The starting design is an antibody Fv modelled against an ABM domain-containing protein from Simonsiella muelleri.

Target sequence: MIGAVSDCSVPLENQAEFEKLMSDFIRYTRRQPGCIYYDFGRVAGNSTQYIVVQKWATEADLENYLADPEFRLKVMKIIKLAKDLLAVETFNLLI

Starting design: VH: QVQLVQSGAEVKKPGSSVKVSCKASGGSSRVRGISWVRQAPGQGLEWMGSIGSLTGIANYAQKFQGRVTITADESTSTAYMELSSLRSEDTAVYYCARRTLVSLKHWGQGTLVTVSS VL: DIQMTQSPSSVSASVGDRVTITCRASQGVYIWLNWYQQKPGKAPKLLIYAYSNLQSGVPSRFSGSGSGTDFTLTISSLQPEDFATYYCQQLRRGGTFGQGTKVEIK

This is the structural model for those sequences.
């Protein structure tokens, strides 16, 4: 299994639209083959910081999702609202 | 607006080490997620490594594994790249750049490191 | 490391010419393919992100296309300010660059 985490900073004025686009993106992502878990939240004690947590059955499932043109279309809308969207960090889940 | 300001030019002897700094200001001050890229005179861009935005764990190009150390100090908003056992072929301009999900959008001004006897 | 093979190494062209630069990755890089322009003495400037998206402020004569491992940067009508070196870069794993393509005046 593959875990993934990422974070971003979203200015207050963009948060309503960001959360709307993220809701659509998450519905799309959760339907993808091998997606076990995909959620995001606002960091406790930090009003502009978000964390995304993911779990995928296999690396191949994650790679197929990333190759989907719809992934690109949706993520590009979201990244325009974030100030410092940072690289996604992936890891092997041992259990 | 994010700005990345690097330390000044350095002249080093073979066998020594160099540590280049990259300070983030003018917006988000985060320095985890910084990548380091060098360019020797008349040569192309060469990726050296980057530091993970959440974990703070550095990842290096195989060529530099064992000679390079990339760190970030969020309390001072400063990232560092240290290259050891310097050789004349390490003469280059060293850039820091802030990594995003999809690109290296913000670049420092570059730091010239000259290695000569 | 993912290897990036860029071609040609240089292009001799005139103002108004169409210029095409290709980049091939040794394995799939999906959306994580970027194009940069660099002029002498300056840091690289982002032109194209996610293989086909034009960075803000970049003229529309620049375009990117491609898939998985094979990517193309096109300048539809070369302008005097476009004489520079162009690099592709993958950010799928690490951040390796192609060796660059120098676009020179003919």

Numbering runs sequentially along each chain. Binder residues are marked heavy or light, and all others belong to the target. The heavy chain lies mainly along the target's strands, with salt bridges to Asp7 and Asp84 and hydrogen bonds to Glu89 and the Leu85 backbone. The light chain covers a helical surface, pairing arginines with Glu59 and Glu63 and resting against Leu66, Ala67, Arg72 and Met76.

All structures and binding outcomes here are computed, and none has been checked by experiment. Each candidate is compared with the parent sequence, the best design up to that point.

What does light Tyr51Phe do to binding?

Prediction: Improvement. This CDR-L2 ring keeps its contact with Arg72 and now reaches Met76, while the light Gly66 backbone gains a hydrogen bond to Arg72. A ring without the hydroxyl may sit more comfortably beside methionine. This candidate becomes the parent sequence.

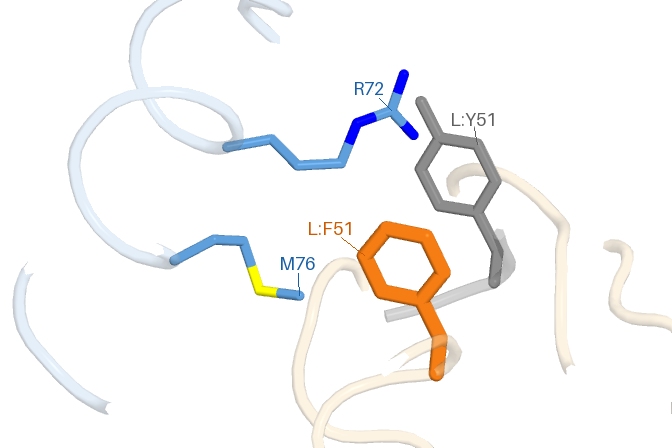
Light Tyr51Phe beside Arg72 and Met76, with the old side chain gray, the new one orange and target residues blue. In every panel, a dashed line is a polar contact in that particular model; some don't hold up in repeat predictions, and the text doesn't count them.

How does heavy Ala58Thr bind compared with the parent sequence?

Prediction: More weakly. Neither side chain at this CDR-H2 position makes lasting contact with the target. Heavy Leu101 slips off Ala82, but the contacts offer no clear explanation.

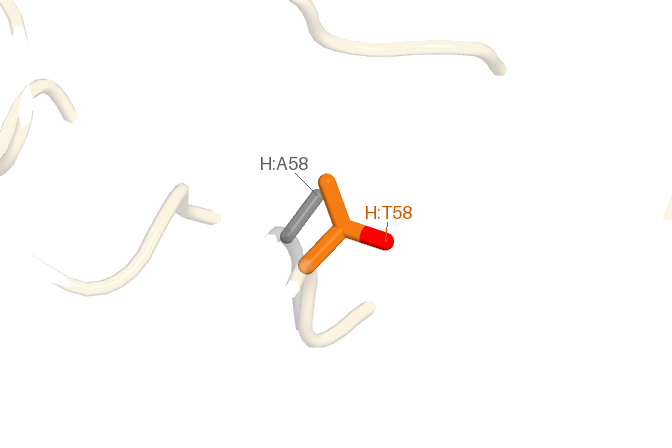
Heavy Ala58Thr, with no target residue near enough to draw.

If we swap in heavy Leu101Phe, does the binder hold on any differently?

Prediction: Not really. This CDR-H3 residue trades Ala82 and Lys83 for Val75, Ile79, Leu85, Leu86 and Val88, and its backbone bonds to that of Leu85. However, the light chain's new contacts with Met76 and Arg72 from the first candidate disappear, perhaps cancelling the benefit. The parent sequence stays.

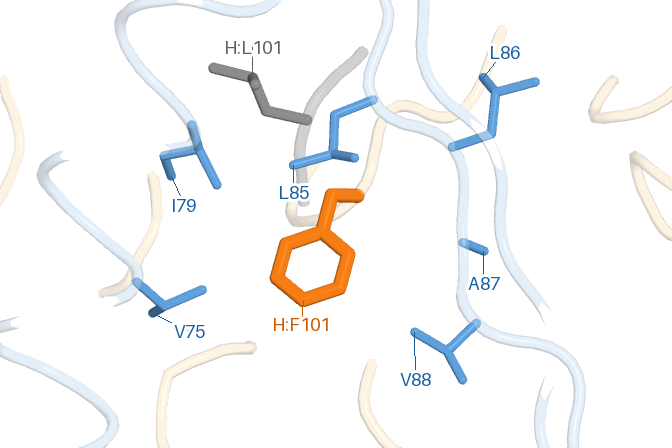
Heavy Leu101Phe near Val75, Ile79 and Leu85, with the old binder laid onto the new pose.

Does heavy Thr55Glu cost affinity?

Prediction: Yes, a great deal. In CDR-H2, threonine nestles against Glu89 and hydrogen bonds to it through both backbone and side chain. Glutamate gives up these bonds and brings a like charge close, which probably repels. Heavy Leu54 loses its bond to Glu89 too.

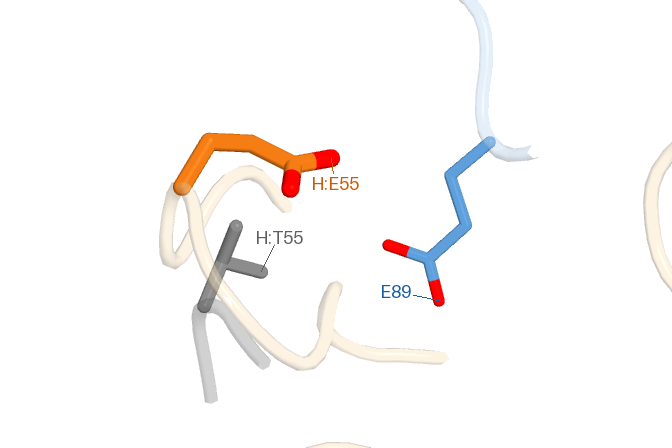
Heavy Thr55Glu beside Glu89.

What is the likely effect of heavy Gly33Phe with light Phe51Glu?

Prediction: A loss in binding. The new CDR-H1 ring spreads over Leu86 through Glu89, where glycine only grazed Leu86, and the glutamate forms a salt bridge with Arg72. Yet the pose shifts, and heavy Ser53 loses its backbone bond to Glu89. Attractive new contacts may not repay a disturbed fit, though neither mutation can be blamed alone.

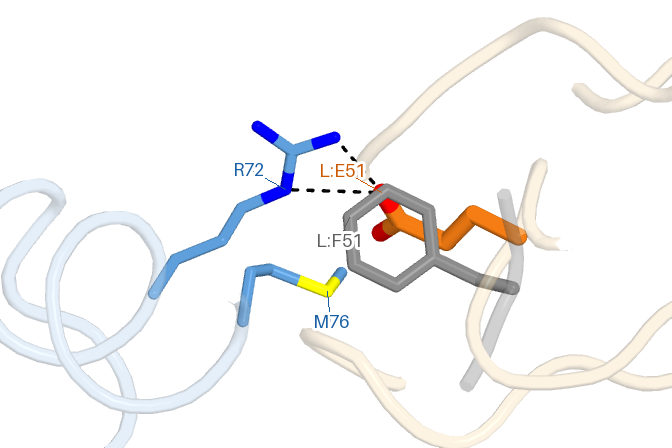
Light Phe51Glu beside Arg72 and Met76.

How would you sum up the effect of light Phe51Met on binding?

Prediction: A steep decline. Methionine only brushes Arg72 and leaves Met76, and the light Gly66 bond to Arg72 goes. A flat, rigid ring seems to suit this surface better than a flexible chain.

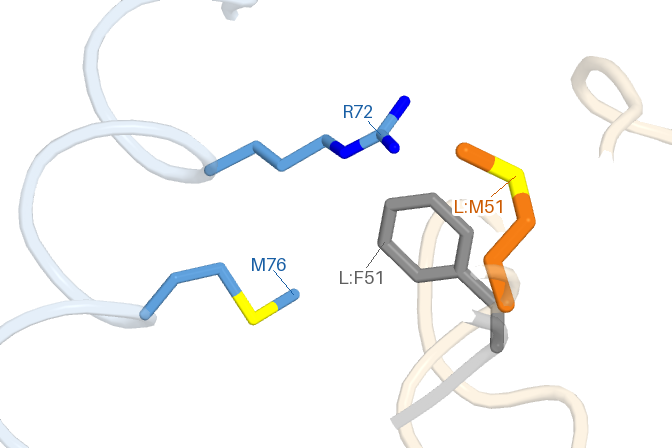
Light Phe51Met beside Arg72 and Met76.

How does heavy Arg30Ser with heavy Ser53Ile compare with the parent sequence?

Prediction: It binds far more weakly, and no reliable pose emerges. In the parent sequence, the arginine pairs with Asp7 and the serine bonds to Ala87 and Glu89. Losing the charge or crowding the serine's site could each be responsible.

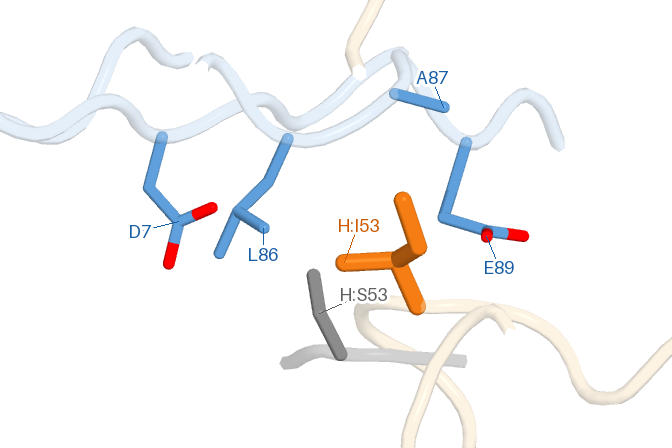
Heavy Ser53Ile, with Asp7, Leu86, Ala87 and Glu89.

Do heavy Thr100Ala and light Tyr30Leu together change the binder's hold?

Prediction: Yes, it loosens greatly, leaving the binder's placement uncertain. The threonine only skims Lys83 through Leu85, whereas the CDR-L1 tyrosine bonds to Glu63 and covers Leu66 and Ala67. The tyrosine looks the larger sacrifice, but the pair does not separate the effects.

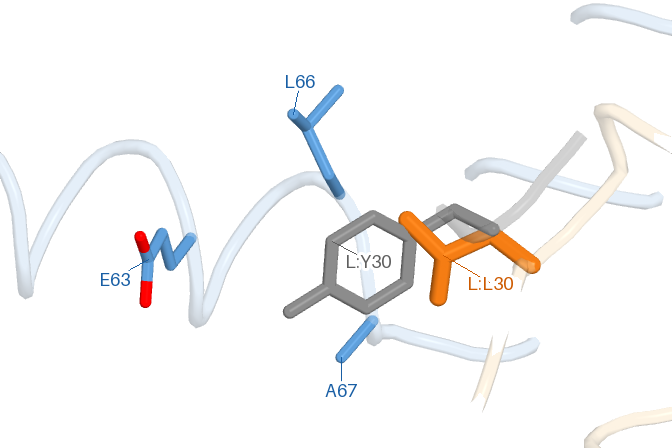
Light Tyr30Leu, with Glu63, Leu66 and Ala67.

Is affinity lost with light Tyr30Trp and light Ala50Leu?

Prediction: Yes, heavily, and no dependable pose is found. Both mutations add bulk where the parent sequence already meets the helical surface, tyrosine at Leu66 and Ala67 and alanine at Met76. Crowding at either site is plausible.

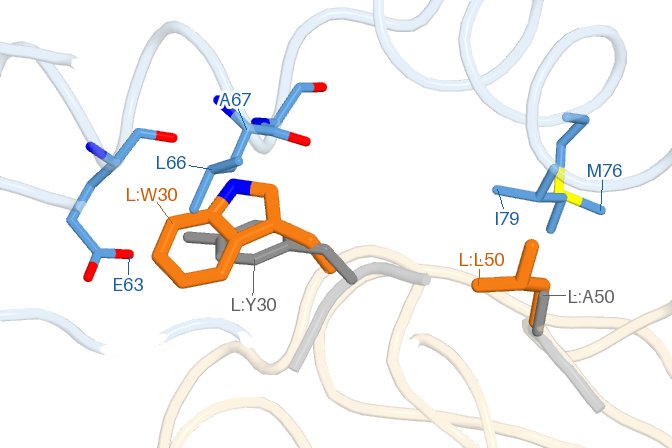
Light Tyr30Trp and Ala50Leu laid onto the earlier design's pose, near Glu63, Leu66, Ala67, Met76 and Ile79.

What should we expect from heavy Leu54Phe with light Ile31Glu?

Prediction: Likely a loss in binding. The ring keeps leucine's contacts with Val5, Ser6 and Asp7 and also reaches the target's Ile51 and Glu89. The glutamate leaves Val75 for Arg72 without forming a salt bridge, and light Tyr30 loses Glu63 and Leu66. That weakened helical contact may outweigh the added packing.

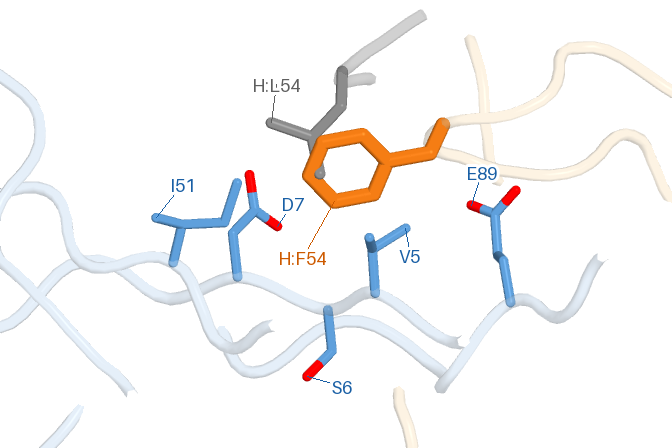
Heavy Leu54Phe among the target's Val5, Ser6, Asp7, Ile51 and Glu89.

What is the binding consequence of light Tyr30Phe?

Prediction: Decline. The ring still lies against Leu66 and Ala67, but it now touches Glu63 with no hydroxyl to donate a hydrogen bond. That missing bond is the simplest explanation.

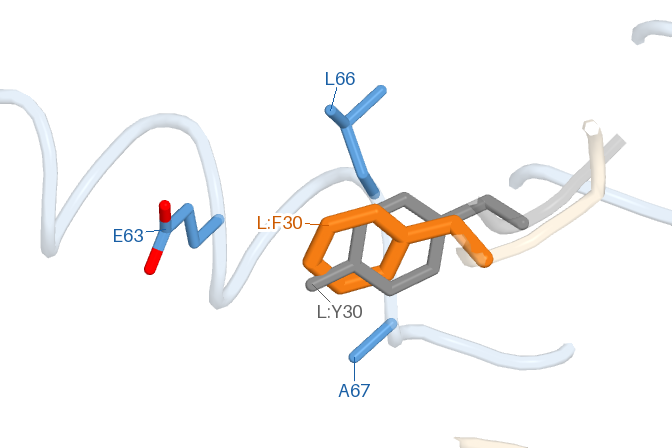
Light Tyr30Phe beside Glu63, Leu66 and Ala67.

How does heavy Ser53Asp with light Ser52Gly bind relative to the parent sequence?

Prediction: Far more weakly, with no trustworthy pose. Aspartate would put negative charge near Glu89, where serine makes a backbone bond. Glycine replaces a residue that scarcely meets Met76, but could make CDR-L2 floppier. Either may contribute.

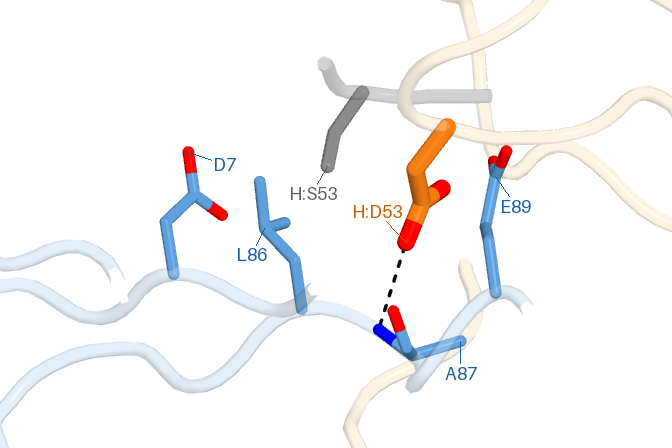
Heavy Ser53Asp, with Asp7, Leu86, Ala87 and Glu89.

If we swap in heavy Val102Thr and light Arg92Phe, does the hold change?

Prediction: Yes, it holds on better. Threonine just grazes Ile79, where valine had no stable contact. In CDR-L3, phenylalanine gives up arginine's salt bridge to Glu63 and settles on Leu66, while light Tyr30 loses its Glu63 bond. Covering a hydrophobic residue may repay those polar losses, though neither mutation is tested alone. Both pass into the new parent sequence.

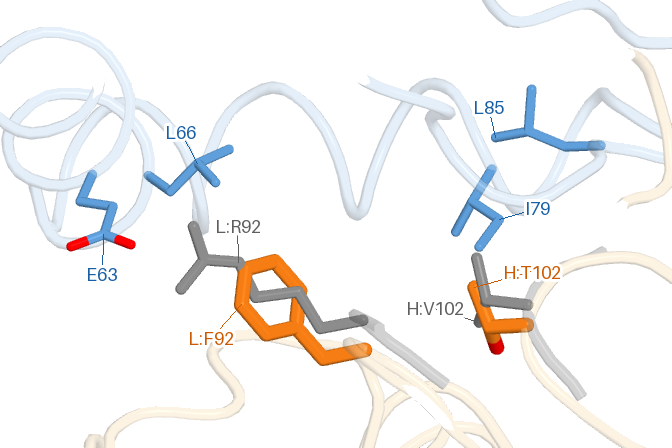
Light Arg92Phe and heavy Val102Thr, with Glu63, Leu66, Ile79 and Leu85.

Does heavy Ser53Tyr give up affinity?

Prediction: Yes. Serine's backbone bond to Glu89 disappears and the ring hardly touches that residue, despite new heavy-chain bonds to Asp7 and Asp84. The loop probably needs a small side chain here to approach the strand.

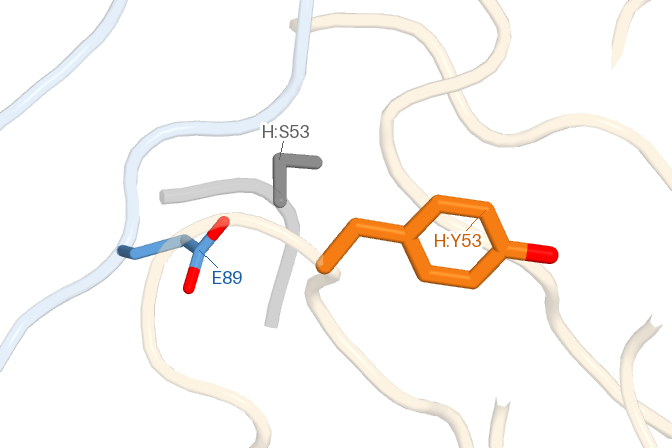
Heavy Ser53Tyr near Glu89, with the old binder laid onto the new pose.

What is the likely effect of light Ser52Arg?

Prediction: Weaker binding. Serine and arginine both make only glancing contact with Met76, and the new charge finds no partner. The contacts leave the loss unexplained.

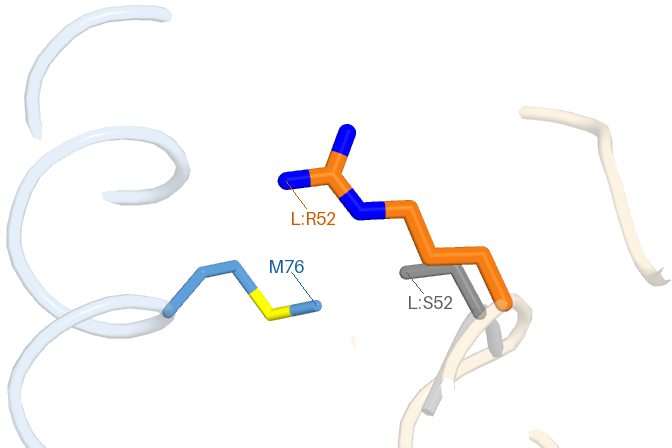
Light Ser52Arg near Met76.

What do heavy Leu101Phe and light Ile31Leu do to binding?

Prediction: Improvement. The phenylalanine leaves Ala82 through Asp84 for Val75, Ile79 and Leu85, with a backbone bond to Leu85. The light leucine moves from Val75 to Phe71. The pose shifts, light Trp32 also reaches Phe71, and light Tyr30 regains its Glu63 bond. Heavy Leu101Phe alone made little difference in an earlier parent sequence, so its value may depend on the accompanying changes. This candidate becomes the parent sequence.

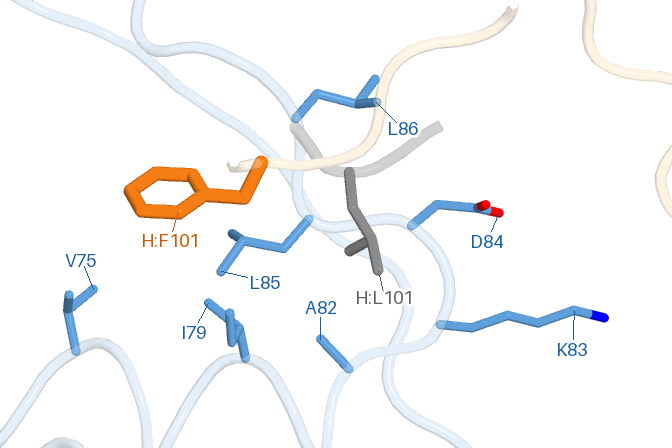
Heavy Leu101Phe, with Val75, Ile79 and Ala82 through Leu86.

How does heavy Thr55Asn bind compared with the parent sequence?

Prediction: Far more weakly. Asparagine keeps a hydrogen bond to Glu89 but loses the backbone bond and close packing. Since even this neutral replacement fares badly, threonine's compact, branched shape appears to matter along with its polarity.

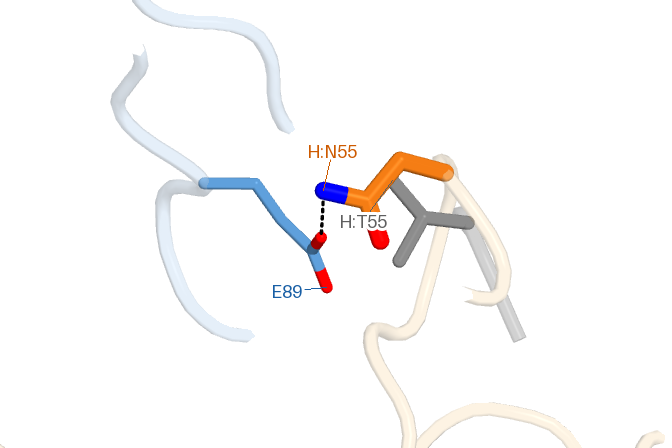
Heavy Thr55Asn beside Glu89.

With heavy Arg98Leu swapped in, does the binder hold on any differently?

Prediction: About the same as before. This CDR-H3 position exchanges a salt bridge with Asp84 for hydrophobic contact with Leu86, apparently an even trade. The parent sequence is kept.

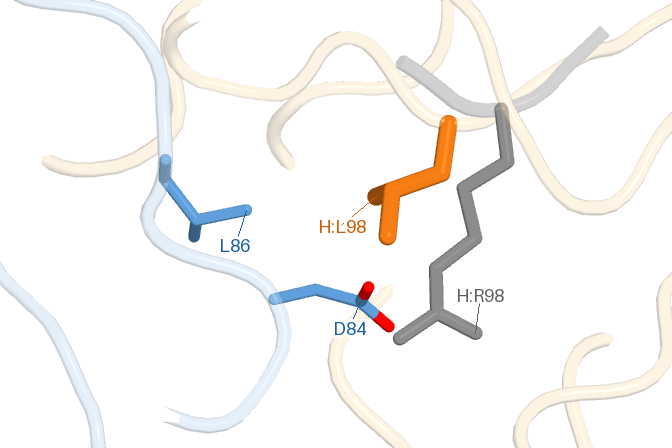
Heavy Arg98Leu beside Asp84 and Leu86.

The best design overall carries heavy Leu101Phe and Val102Thr with light Ile31Leu, Tyr51Phe and Arg92Phe. It is predicted to bind far better than the starting design, with moderate confidence in the modelled interface.

Final design: VH: QVQLVQSGAEVKKPGSSVKVSCKASGGSSRVRGISWVRQAPGQGLEWMGSIGSLTGIANYAQKFQGRVTITADESTSTAYMELSSLRSEDTAVYYCARRTFTSLKHWGQGTLVTVSS VL: DIQMTQSPSSVSASVGDRVTITCRASQGVYLWLNWYQQKPGKAPKLLIYAFSNLQSGVPSRFSGSGSGTDFTLTISSLQPEDFATYYCQQLFRGGTFGQGTKVEIK

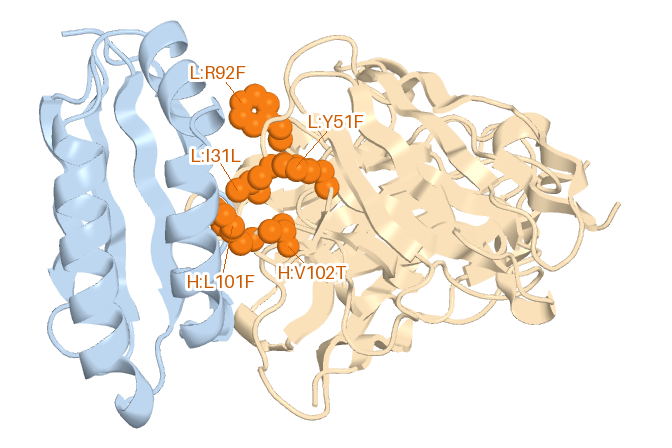
The whole final complex, with the target pale blue, the binder pale orange and side chains that differ from the start as orange spheres.

On the target's strands, the predictions favor a close polar fit: small heavy Ser53 and branched heavy Thr55, with heavy Leu54 and Thr55 bonding to Glu89. Heavy Arg30 pairs with Asp7, while heavy position 98 accepts arginine or leucine.

On the helices, they favor hydrophobic cover: light Phe51 against Arg72, light Tyr30 on Leu66 and Ala67 with its hydroxyl available to Glu63, and light Arg93 facing Glu59 and Glu63. In the combinations tested, they also favor light Phe92 on Leu66, light Leu31 on Phe71, and heavy Phe101 across Val75, Ile79 and Leu85. They argue against negative charge near Glu89, bulk at heavy position 53, replacing heavy Thr55 or light Tyr30, and giving up the ring at light position 51.